Engineer: How does an antibody grip a surface where greasy side chains and exposed backbone lie beside acidic groups that are costly to take out of water? That is the problem posed by this PqqD family protein from Oscillospiraceae.

The target sequence is: MKIKDGFLVKKIVDDYLVVPTGDNIVDFAVAVSLNESGAFLWEQLKSDRTKEDLVRALMAEYEAVDNATAEKDVVEFISLLKSHGFLSE

The starting antibody Fv is: VH: EVKLEESGGGLVQAGGSMKLSCVASGFTFSISHMNWVRQSPEKGLEWVAEIKRKKRNYATHYAESVKGRFSISRDDSRSTVYLQMNNLRAEDTGIYYCTRAGWEDFELRWYWGQGTSVTVSS VL: DIVLTQSPASLAVSPGQRATISCRPSESVSEFLSLGINWFQQKPGQPPKLLIYANILLASGVPARFTGSGSGTDFSLNIHPMEEDDIAMYFCQQSDPNSRTFGGGTKLEIK

Predicted starting complex, target first:
Amino acid sequence: MKIKDGFLVKKIVDDYLVVPTGDNIVDFAVAVSLNESGAFLWEQLKSDRTKEDLVRALMAEYEAVDNATAEKDVVEFISLLKSHGFLSE
Amino acid sequence: EVKLEESGGGLVQAGGSMKLSCVASGFTFSISHMNWVRQSPEKGLEWVAEIKRKKRNYATHYAESVKGRFSISRDDSRSTVYLQMNNLRAEDTGIYYCTRAGWEDFELRWYWGQGTSVTVSS
Amino acid sequence: DIVLTQSPASLAVSPGQRATISCRPSESVSEFLSLGINWFQQKPGQPPKLLIYANILLASGVPARFTGSGSGTDFSLNIHPMEEDDIAMYFCQQSDPNSRTFGGGTKLEIK
């Protein structure tokens, strides 16, 4: 799975803003923010990744996160991306 | 300067029909999605319907409260969006705004018309 | 659909003081990816105008005395210092691809 082209991620204070570009400026006429770990997962998804790839990446980056928590968080994040139409597949 | 001008509102009997129009200028209408939002003292602001641009096959979406009664359409050559309202109910009374949202210069912009008043008498 | 509960329904504030308006979604906004809360101002006889998007970002032309904050189920709009030009209805909103939900509104008046 991979995020669609045409988005920039801009840091704002404590969070990150998803800024649409090109065709997405009208197709994504909503303001979407990411926290630090959401921005990390978003960056991973600029390339094709599996759920398992994302779980491994999250646990490698955040040493206090166990596999059950990482899997739950990744599933939640993927679900949000799908429901808002961010995934290219 | 973006401008959205609604028209076609007025007084109508319950069970009747009415068609609203919104003429747009100051942006590229043909590549924009368009929306209707209504406002009443009892319910406040309610989203009503959306019609997507041509590249999205003019796909339409409706609030549950109006599905099967309202139909949104557009004419890109006239930069106009329409709302056909059928089988009107007292609860449909309100001010109807057409709106357009999109990103300009890395900022979310949300434009509203002045609105057209619809009164449904029982 | 998500319900947005605004409070108070009506608020009177003296010029120069702080006005605080609350918006509470019925479901917690995800910490990973959030549609964010928008705030609209509606002056008498006018359509709504976007003030704040993504919880905290000022729309162009909006004075810095307007600030947005919050997370999860608690969001607020602060106006400090309060000015007579700020008399209006204020609505919070959460955009959702399947629905667009607005709060019930808060009427702000001069005390």
């Amino acid at each position: 799975m991979k995020i669609k082209d045409g988005f920039l991620v801009k840091k704002i204070v404590d969070d990150y803003l998803v800024v649409p570009t090109g065709d997405n400026i009208v197709d994504f006429a909503v303001a979407v923010s990411l926290n630090e770990s959401g921005a990390f997962l978003w960056e991973q998804l600029k390339s094709d990744r599996t759920k398992e790839d994302l779980v491994r990446a999250l646990m490698a980056e955040y040493e206090a996160v166990d596999n059950a928590t990482a899997e739950k968080d990744v599933v939640e994040f993927i679900s949000l991306l799908k429901s808002h139409g961010f995934l290219s597949e | 300067e973006v401008k959205l001008e609604e028209s076609g509102g007025g007084l109508v009997q319950a069970g009747g029909s009415m068609k609203l129009s919104c003429v747009a200028s100051g942006f590229t209408f043909s590549i924009s999605h368009m929306n209707w939002v209504r406002q009443s003292p009892e319910k406040g602001l309610e989203w009503v319907a959306e019609i997507k641009r041509k590249k999205r096959n003019y796909a339409t979406h409706y609030a549950e409260s109006v599905k099967g009664r309202f139909s949104i359409s557009r004419d890109d050559s006239r930069s106009t969006v329409y709302l056909q309202m059928n089988n009107l109910r007292a609860e449909d009374t309100g001010i109807y705004y057409c709106t357009r949202a999109g990103w300009e210069d890395f900022e979310l912009r949300w434009y509203w018309g002045q609105g057209t008043s619809v009164t449904v008498s029982s | 659909d998500i319900v947005l509960t605004q409070s108070p329904a009506s608020l009177a504030v003296s010029p120069g003081q702080r006005a605080t308006i609350s918006c509470r979604p019925s479901e917690s906004v995800s910490e990973f990816l959030s549609l964010g809360i928008n705030w609209f101002q509606q002056k008498p006889g006018q359509p709504p105008k976007l003030l704040i998007y993504a919880n905290i970002l000022l729309a162009s032309g909006v004075p810095a005395r307007f600030t947005g904050s919050g997370s999860g189920t608690d969001f607020s709009l602060n106006i400090h210092p309060m000015e007579e030009d700020d008399i209006a209805m204020y609505f919070c909103q959460q955009s959702d691809p399947n629905s667009r939900t607005f709060g019930g509104g808060t009427k702000l008046e001069i005390k």

Analyst: Every structure and outcome here is computed, and none is measured in an assay. Heavy and light chain residues carry H: and L:, while target residues have no prefix. Numbering is sequential along each chain. Each design is compared with the working design, the best so far.

Engineer: What does L:L33Y do in CDR-L1?

Analyst: It is predicted to be neutral, so it is not kept. The leucine sits among V32, L34, F77, L80, L81 and F86. Tyrosine keeps these and hydrogen bonds to H84, while L:S30 loses its hydrogen bond to E76. The pocket seems to have room for a ring.

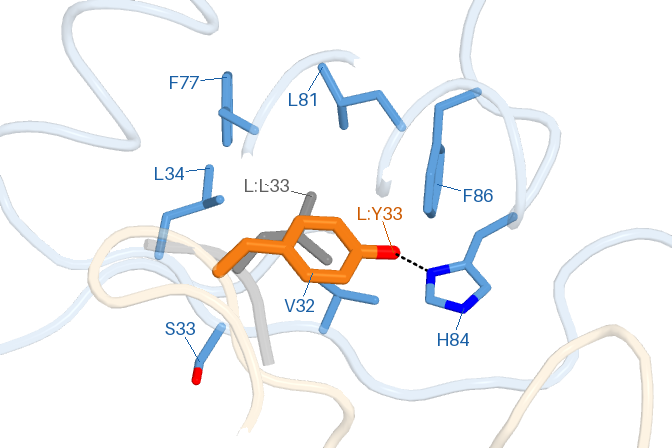
L:L33Y beside target V32, L34, F77 and H84, with the old side chain gray, the new one orange and target residues blue. Here and below, any dashes link polar atoms that lie close in one sampled model; the text goes by what most predictions agree on, which may be fewer bonds.

Engineer: And H:W103F in CDR-H3 with L:L33E, L:S34A and L:L35Y in CDR-L1?

Analyst: Predicted binding is far weaker, and no reliable placement emerges. Originally H:W103 covers L17, V19, P20, I25, V30 and A31 and hydrogen bonds to the target backbone, L:S34 pairs with the S33 backbone, and L:L35 touches V30 and H84. Shrinking the tryptophan or putting charge in the L:L33 pocket could be costly, but the changes cannot be separated.

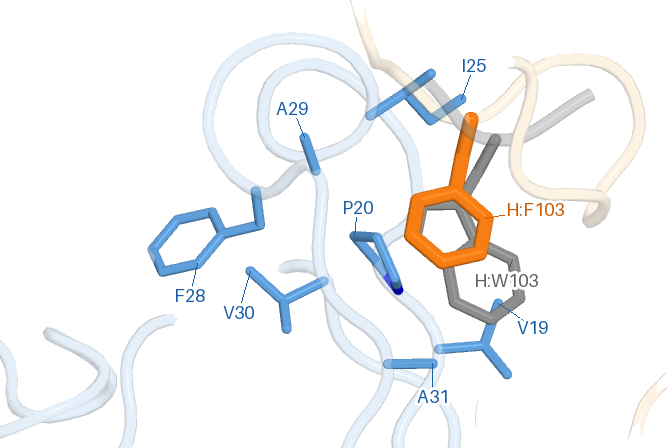
H:W103F with target V19, P20, I25 and V30.

Engineer: What about L:L33H alone?

Analyst: That is a poorer predicted binder. Of the leucine's partners, histidine retains only L80. Its ring is probably too polar to settle into the pocket that accepts tyrosine.

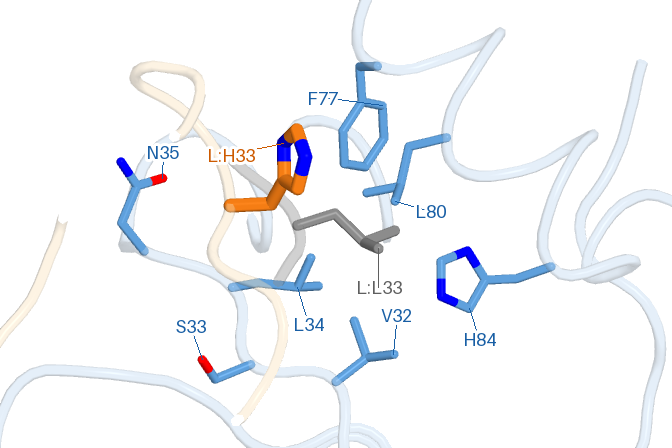
L:L33H with target V32, L34, F77 and L80.

Engineer: How does H:R53L fare in CDR-H2?

Analyst: It is expected to hurt. Leucine still touches V26 but cannot make the arginine's salt bridges to D23 and D27. Neighbouring links go too: H:H33 to D27, H:K55 to D23 and H:W103 to the I25 backbone. The arginine may organize this polar network.

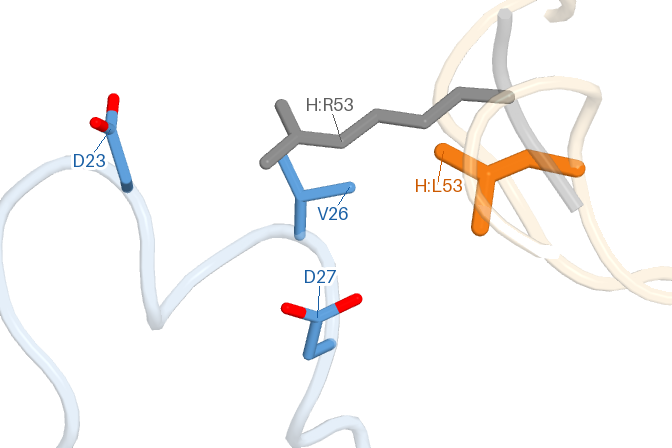
H:R53L with target D23, V26 and D27.

Engineer: And H:F106I in CDR-H3?

Analyst: Predicted binding is about the same. Isoleucine rests against V19 as phenylalanine does, suggesting that this contact needs no aromatic ring. The working design stays.

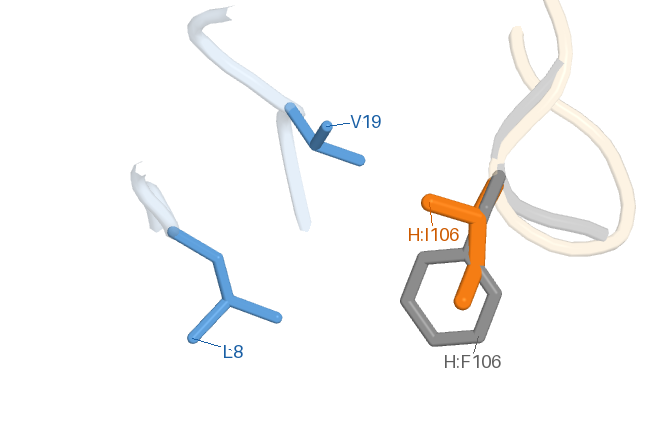
H:F106I with target L8 and V19.

Engineer: What about H:L108R in that loop?

Analyst: It is predicted to be strongly deleterious. Arginine keeps the leucine's contact with A29 and adds a hydrogen bond to its backbone. However, H:W103 loses its hydrogen bonds to I25 and V30 and its packing against V30. The long, charged side chain apparently unsettles the tryptophan.

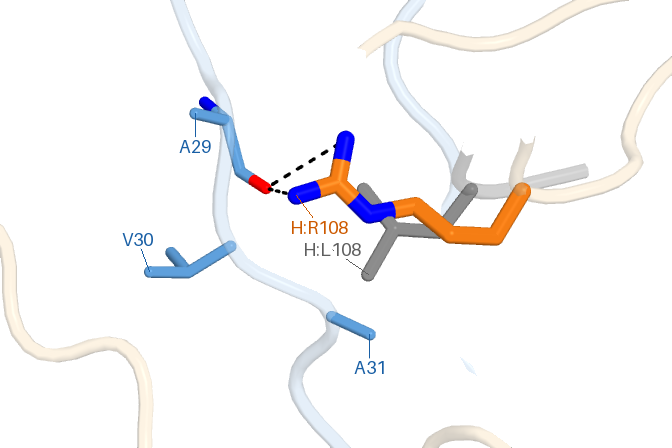
H:L108R with target A29, V30 and A31.

Engineer: What happens with L:E31P in CDR-L1?

Analyst: It is predicted to be neutral and is left out. The hydrogen bond to N35 comes from the binder's backbone and survives, while proline adds contact with D73. The glutamate side chain looks dispensable.

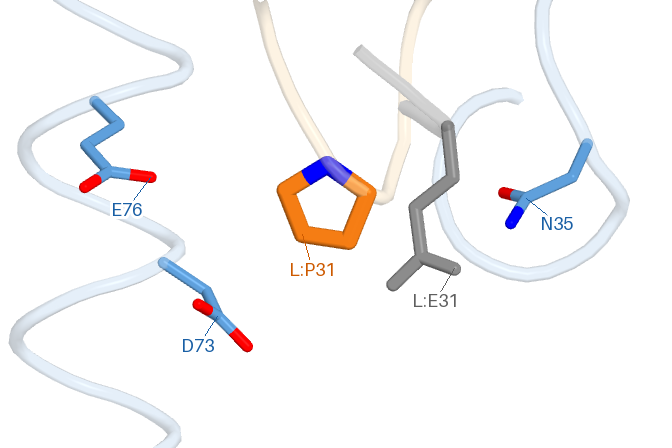
L:E31P with target N35, D73 and E76.

Engineer: And L:P97A in CDR-L3?

Analyst: Predicted binding hardly moves, so proline stays. Alanine sits closer against H84, which proline only grazes, but H:W103 loses contact with A31 and L:S95 with V30. These shifts may cancel.

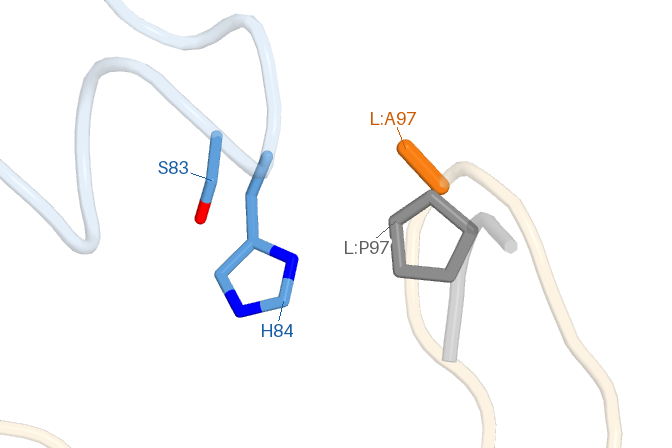
L:P97A with target S83 and H84.

Engineer: How about H:G102L in CDR-H3?

Analyst: This is a better predicted binder and becomes the working design. Both residues merely brush I25 and A29, so the contacts do not explain the gain. Replacing flexible glycine might steady the loop next to H:W103.

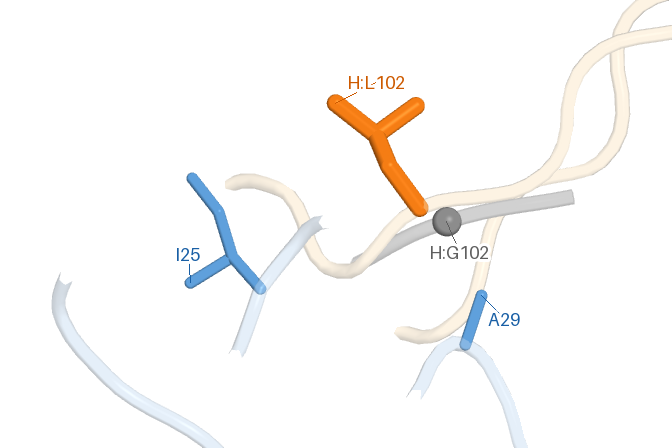
H:G102L with target I25 and A29.

Engineer: What does L:A54S do in CDR-L2?

Analyst: It is expected neither to help nor to hurt, and is not adopted. Alanine skims L17 and A31. Serine also approaches I12 and S33, but its hydroxyl finds no steady partner.

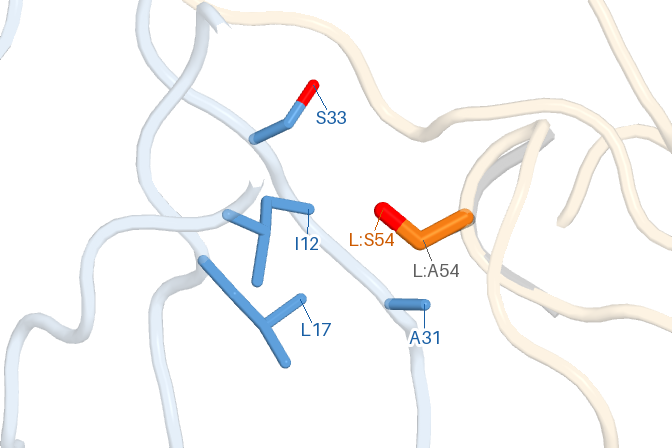
L:A54S with target I12, L17, A31 and S33.

Engineer: Suppose H:R56M in CDR-H2 comes with L:S30I, L:L33Q and L:S34G.

Analyst: Predicted binding is weaker. Simple packing replaces both the H:R56 salt bridge to D27 and the L:S30 hydrogen bond to E76. Glycine keeps the backbone pairing with S33 but loses the serine's additional hydrogen bond. Glutamine, like histidine, retains only L80 in the pocket. That fits a dislike of polar groups there, though any of these losses could contribute.

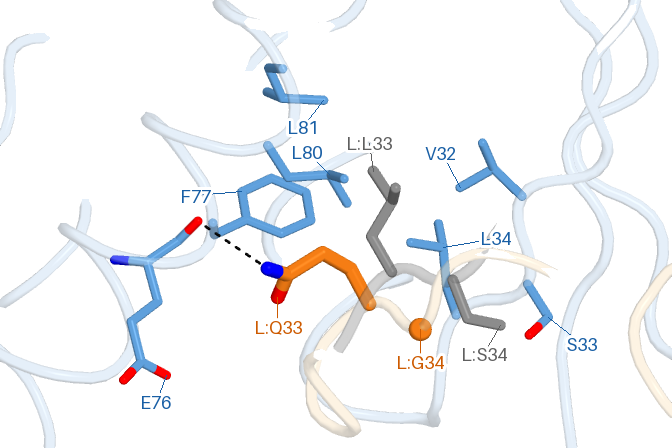
L:L33Q and L:S34G with target V32, S33, L34, F77 and L80.

Engineer: And H:K55Y in CDR-H2?

Analyst: It is predicted to be neutral, and lysine stays. The salt bridge to D23 disappears and tyrosine makes no lasting contact, so this bridge seems to matter less than those of H:R53.

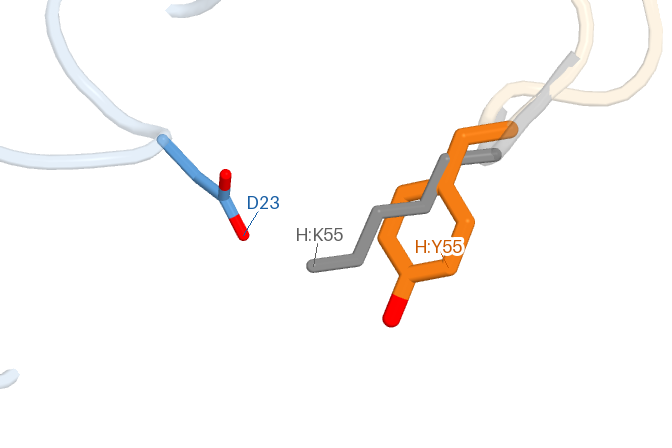
H:K55Y with target D23.

Engineer: What about H:A101P and H:F106E in CDR-H3, with L:E31S and, in CDR-L2, L:N55D?

Analyst: The result is a much poorer predicted binder, whose position on the target is uncertain. Beforehand, H:A101 and L:N55 lie loosely by A29 and S33, H:F106 touches V19, and the L:E31 backbone bonds to N35. Charge against V19 or a proline distorting CDR-H3 could be responsible, but neither is isolated.

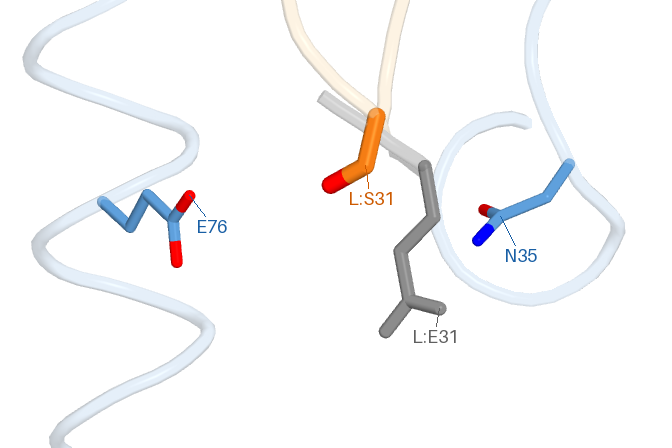
L:E31S with target N35 and E76.

Engineer: And L:F32M, L:L33F and L:S34Q together with L:I56T in CDR-L2?

Analyst: Predicted binding is stronger, and all four enter the working design. Methionine keeps the backbone bond to N35 and contacts with D73 and F77, leaves E76, and gains packing against N35, S37, G38 and L41. Phenylalanine at L:33 keeps the leucine's partners and adds H84. Glutamine preserves only the backbone bond to S33, and threonine, like isoleucine, hardly reaches I12. Fuller hydrophobic packing is a plausible cause, but the credit belongs to the set.

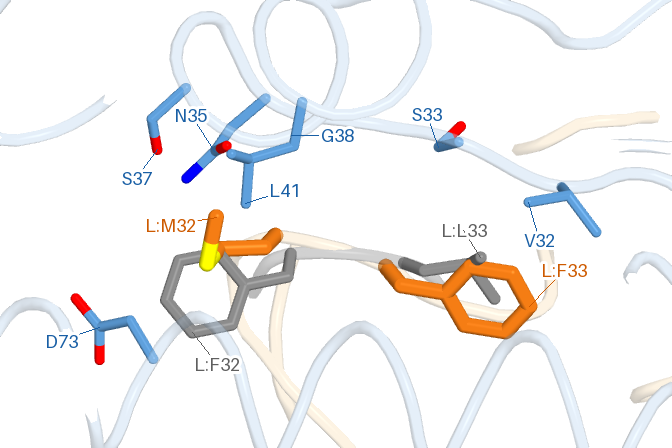
L:L33F and L:F32M with target V32, N35, S37, G38, L41 and D73.

Engineer: What does L:V29Q do in CDR-L1?

Analyst: It is predicted to be beneficial and is carried forward. Valine touches L80, whereas glutamine has no stable partner. L:L57 regains contact with L17, and L:M32 loses S37 and L41. These contacts offer no clear reason for the gain.

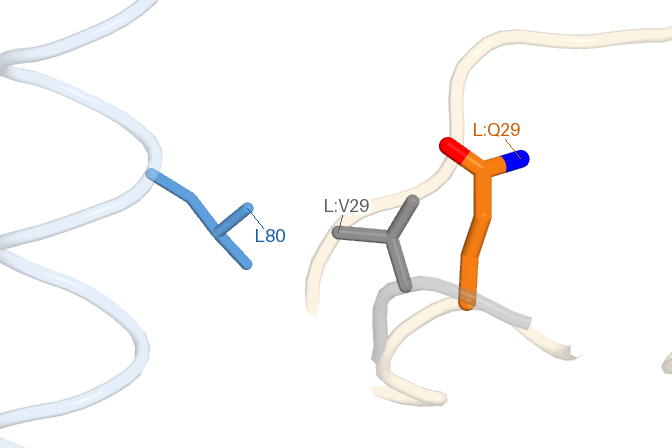
L:V29Q with target L80.

Engineer: And L:L57S in CDR-L2?

Analyst: Predicted binding is essentially unchanged, so leucine remains. Serine gives up most of the contact with L17, which suggests that this packing contributes little.

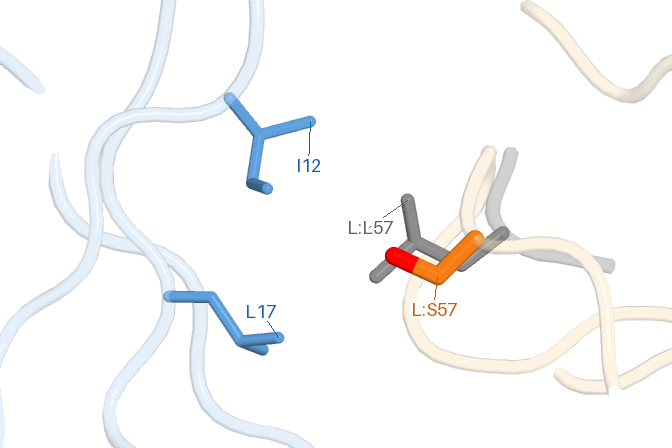
L:L57S with target I12 and L17.

Engineer: How does L:S30R fare in CDR-L1?

Analyst: It is expected to hurt. Serine by now only grazes E76 and L80, while arginine lies against both and forms a salt bridge with E76. Yet the backbone pairing with N35 passes from L:M32 to L:E31. The new bridge may come at the price of a shifted loop.

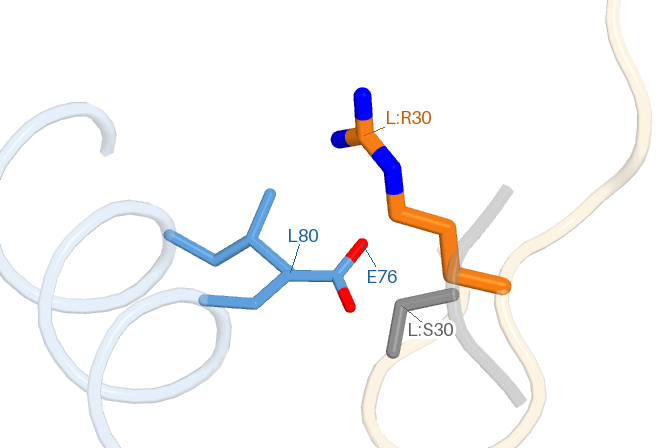
L:S30R with target E76 and L80.

Engineer: What about L:D96T in CDR-L3?

Analyst: It is expected to help and joins the working design. Aspartate lies loosely near H84, and threonine near both H84 and V30. Elsewhere, L:Q29 picks up L80 and L:S30 picks up E76, while H:W103 loses A31 and L:L57 loses L17. Removing charge beside a hydrophobic surface may be favorable, though the contacts do not settle it.

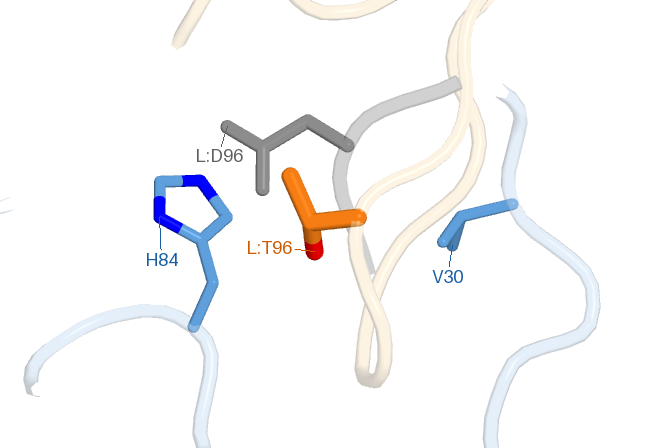
L:D96T with target V30 and H84.

Engineer: Which design is best overall?

Analyst: The one carrying H:G102L, L:V29Q, L:F32M, L:L33F, L:S34Q, L:I56T and L:D96T. It is a far better predicted binder than the start, with a confidently modelled interface, in which H:L102 does rest against I25.

Its sequence is: VH: EVKLEESGGGLVQAGGSMKLSCVASGFTFSISHMNWVRQSPEKGLEWVAEIKRKKRNYATHYAESVKGRFSISRDDSRSTVYLQMNNLRAEDTGIYYCTRALWEDFELRWYWGQGTSVTVSS VL: DIVLTQSPASLAVSPGQRATISCRPSESQSEMFQLGINWFQQKPGQPPKLLIYANTLLASGVPARFTGSGSGTDFSLNIHPMEEDDIAMYFCQQSTPNSRTFGGGTKLEIK

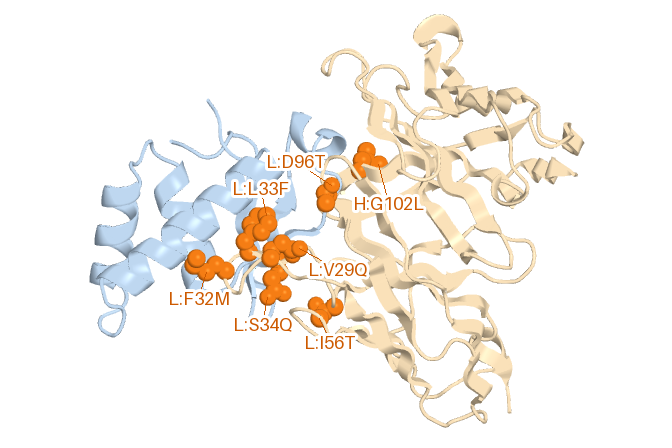
The final complex, with the target pale blue, the binder pale orange and side chains that differ from the start as orange spheres.

Engineer: So what does this target want from a binder?

Analyst: The predictions favor two hydrophobic anchors and a polar clasp. One anchor is a large, mostly nonpolar side chain at L:33, such as leucine, phenylalanine or tyrosine, in the pocket around L34, F77, L81 and F86. Beside it, L:M32 packs toward L41, and the CDR-L1 backbone pairs with S33 and N35. The other anchor is H:W103, spanning V19, P20, I25 and V30 and hydrogen bonding to the backbone, with leucines at H:102 and H:108 and a nonpolar residue at H:106. The clasp centers on H:R53, whose positive charge meets D27 alongside H:H33 and H:R56.

At the margins, the predictions favor glutamine at L:29 and threonine at L:96. They disfavor strongly polar side chains at L:33, loss of the arginine at H:53, and arginine at H:108 or L:30, where a new bond comes with disturbed backbone hydrogen bonds nearby.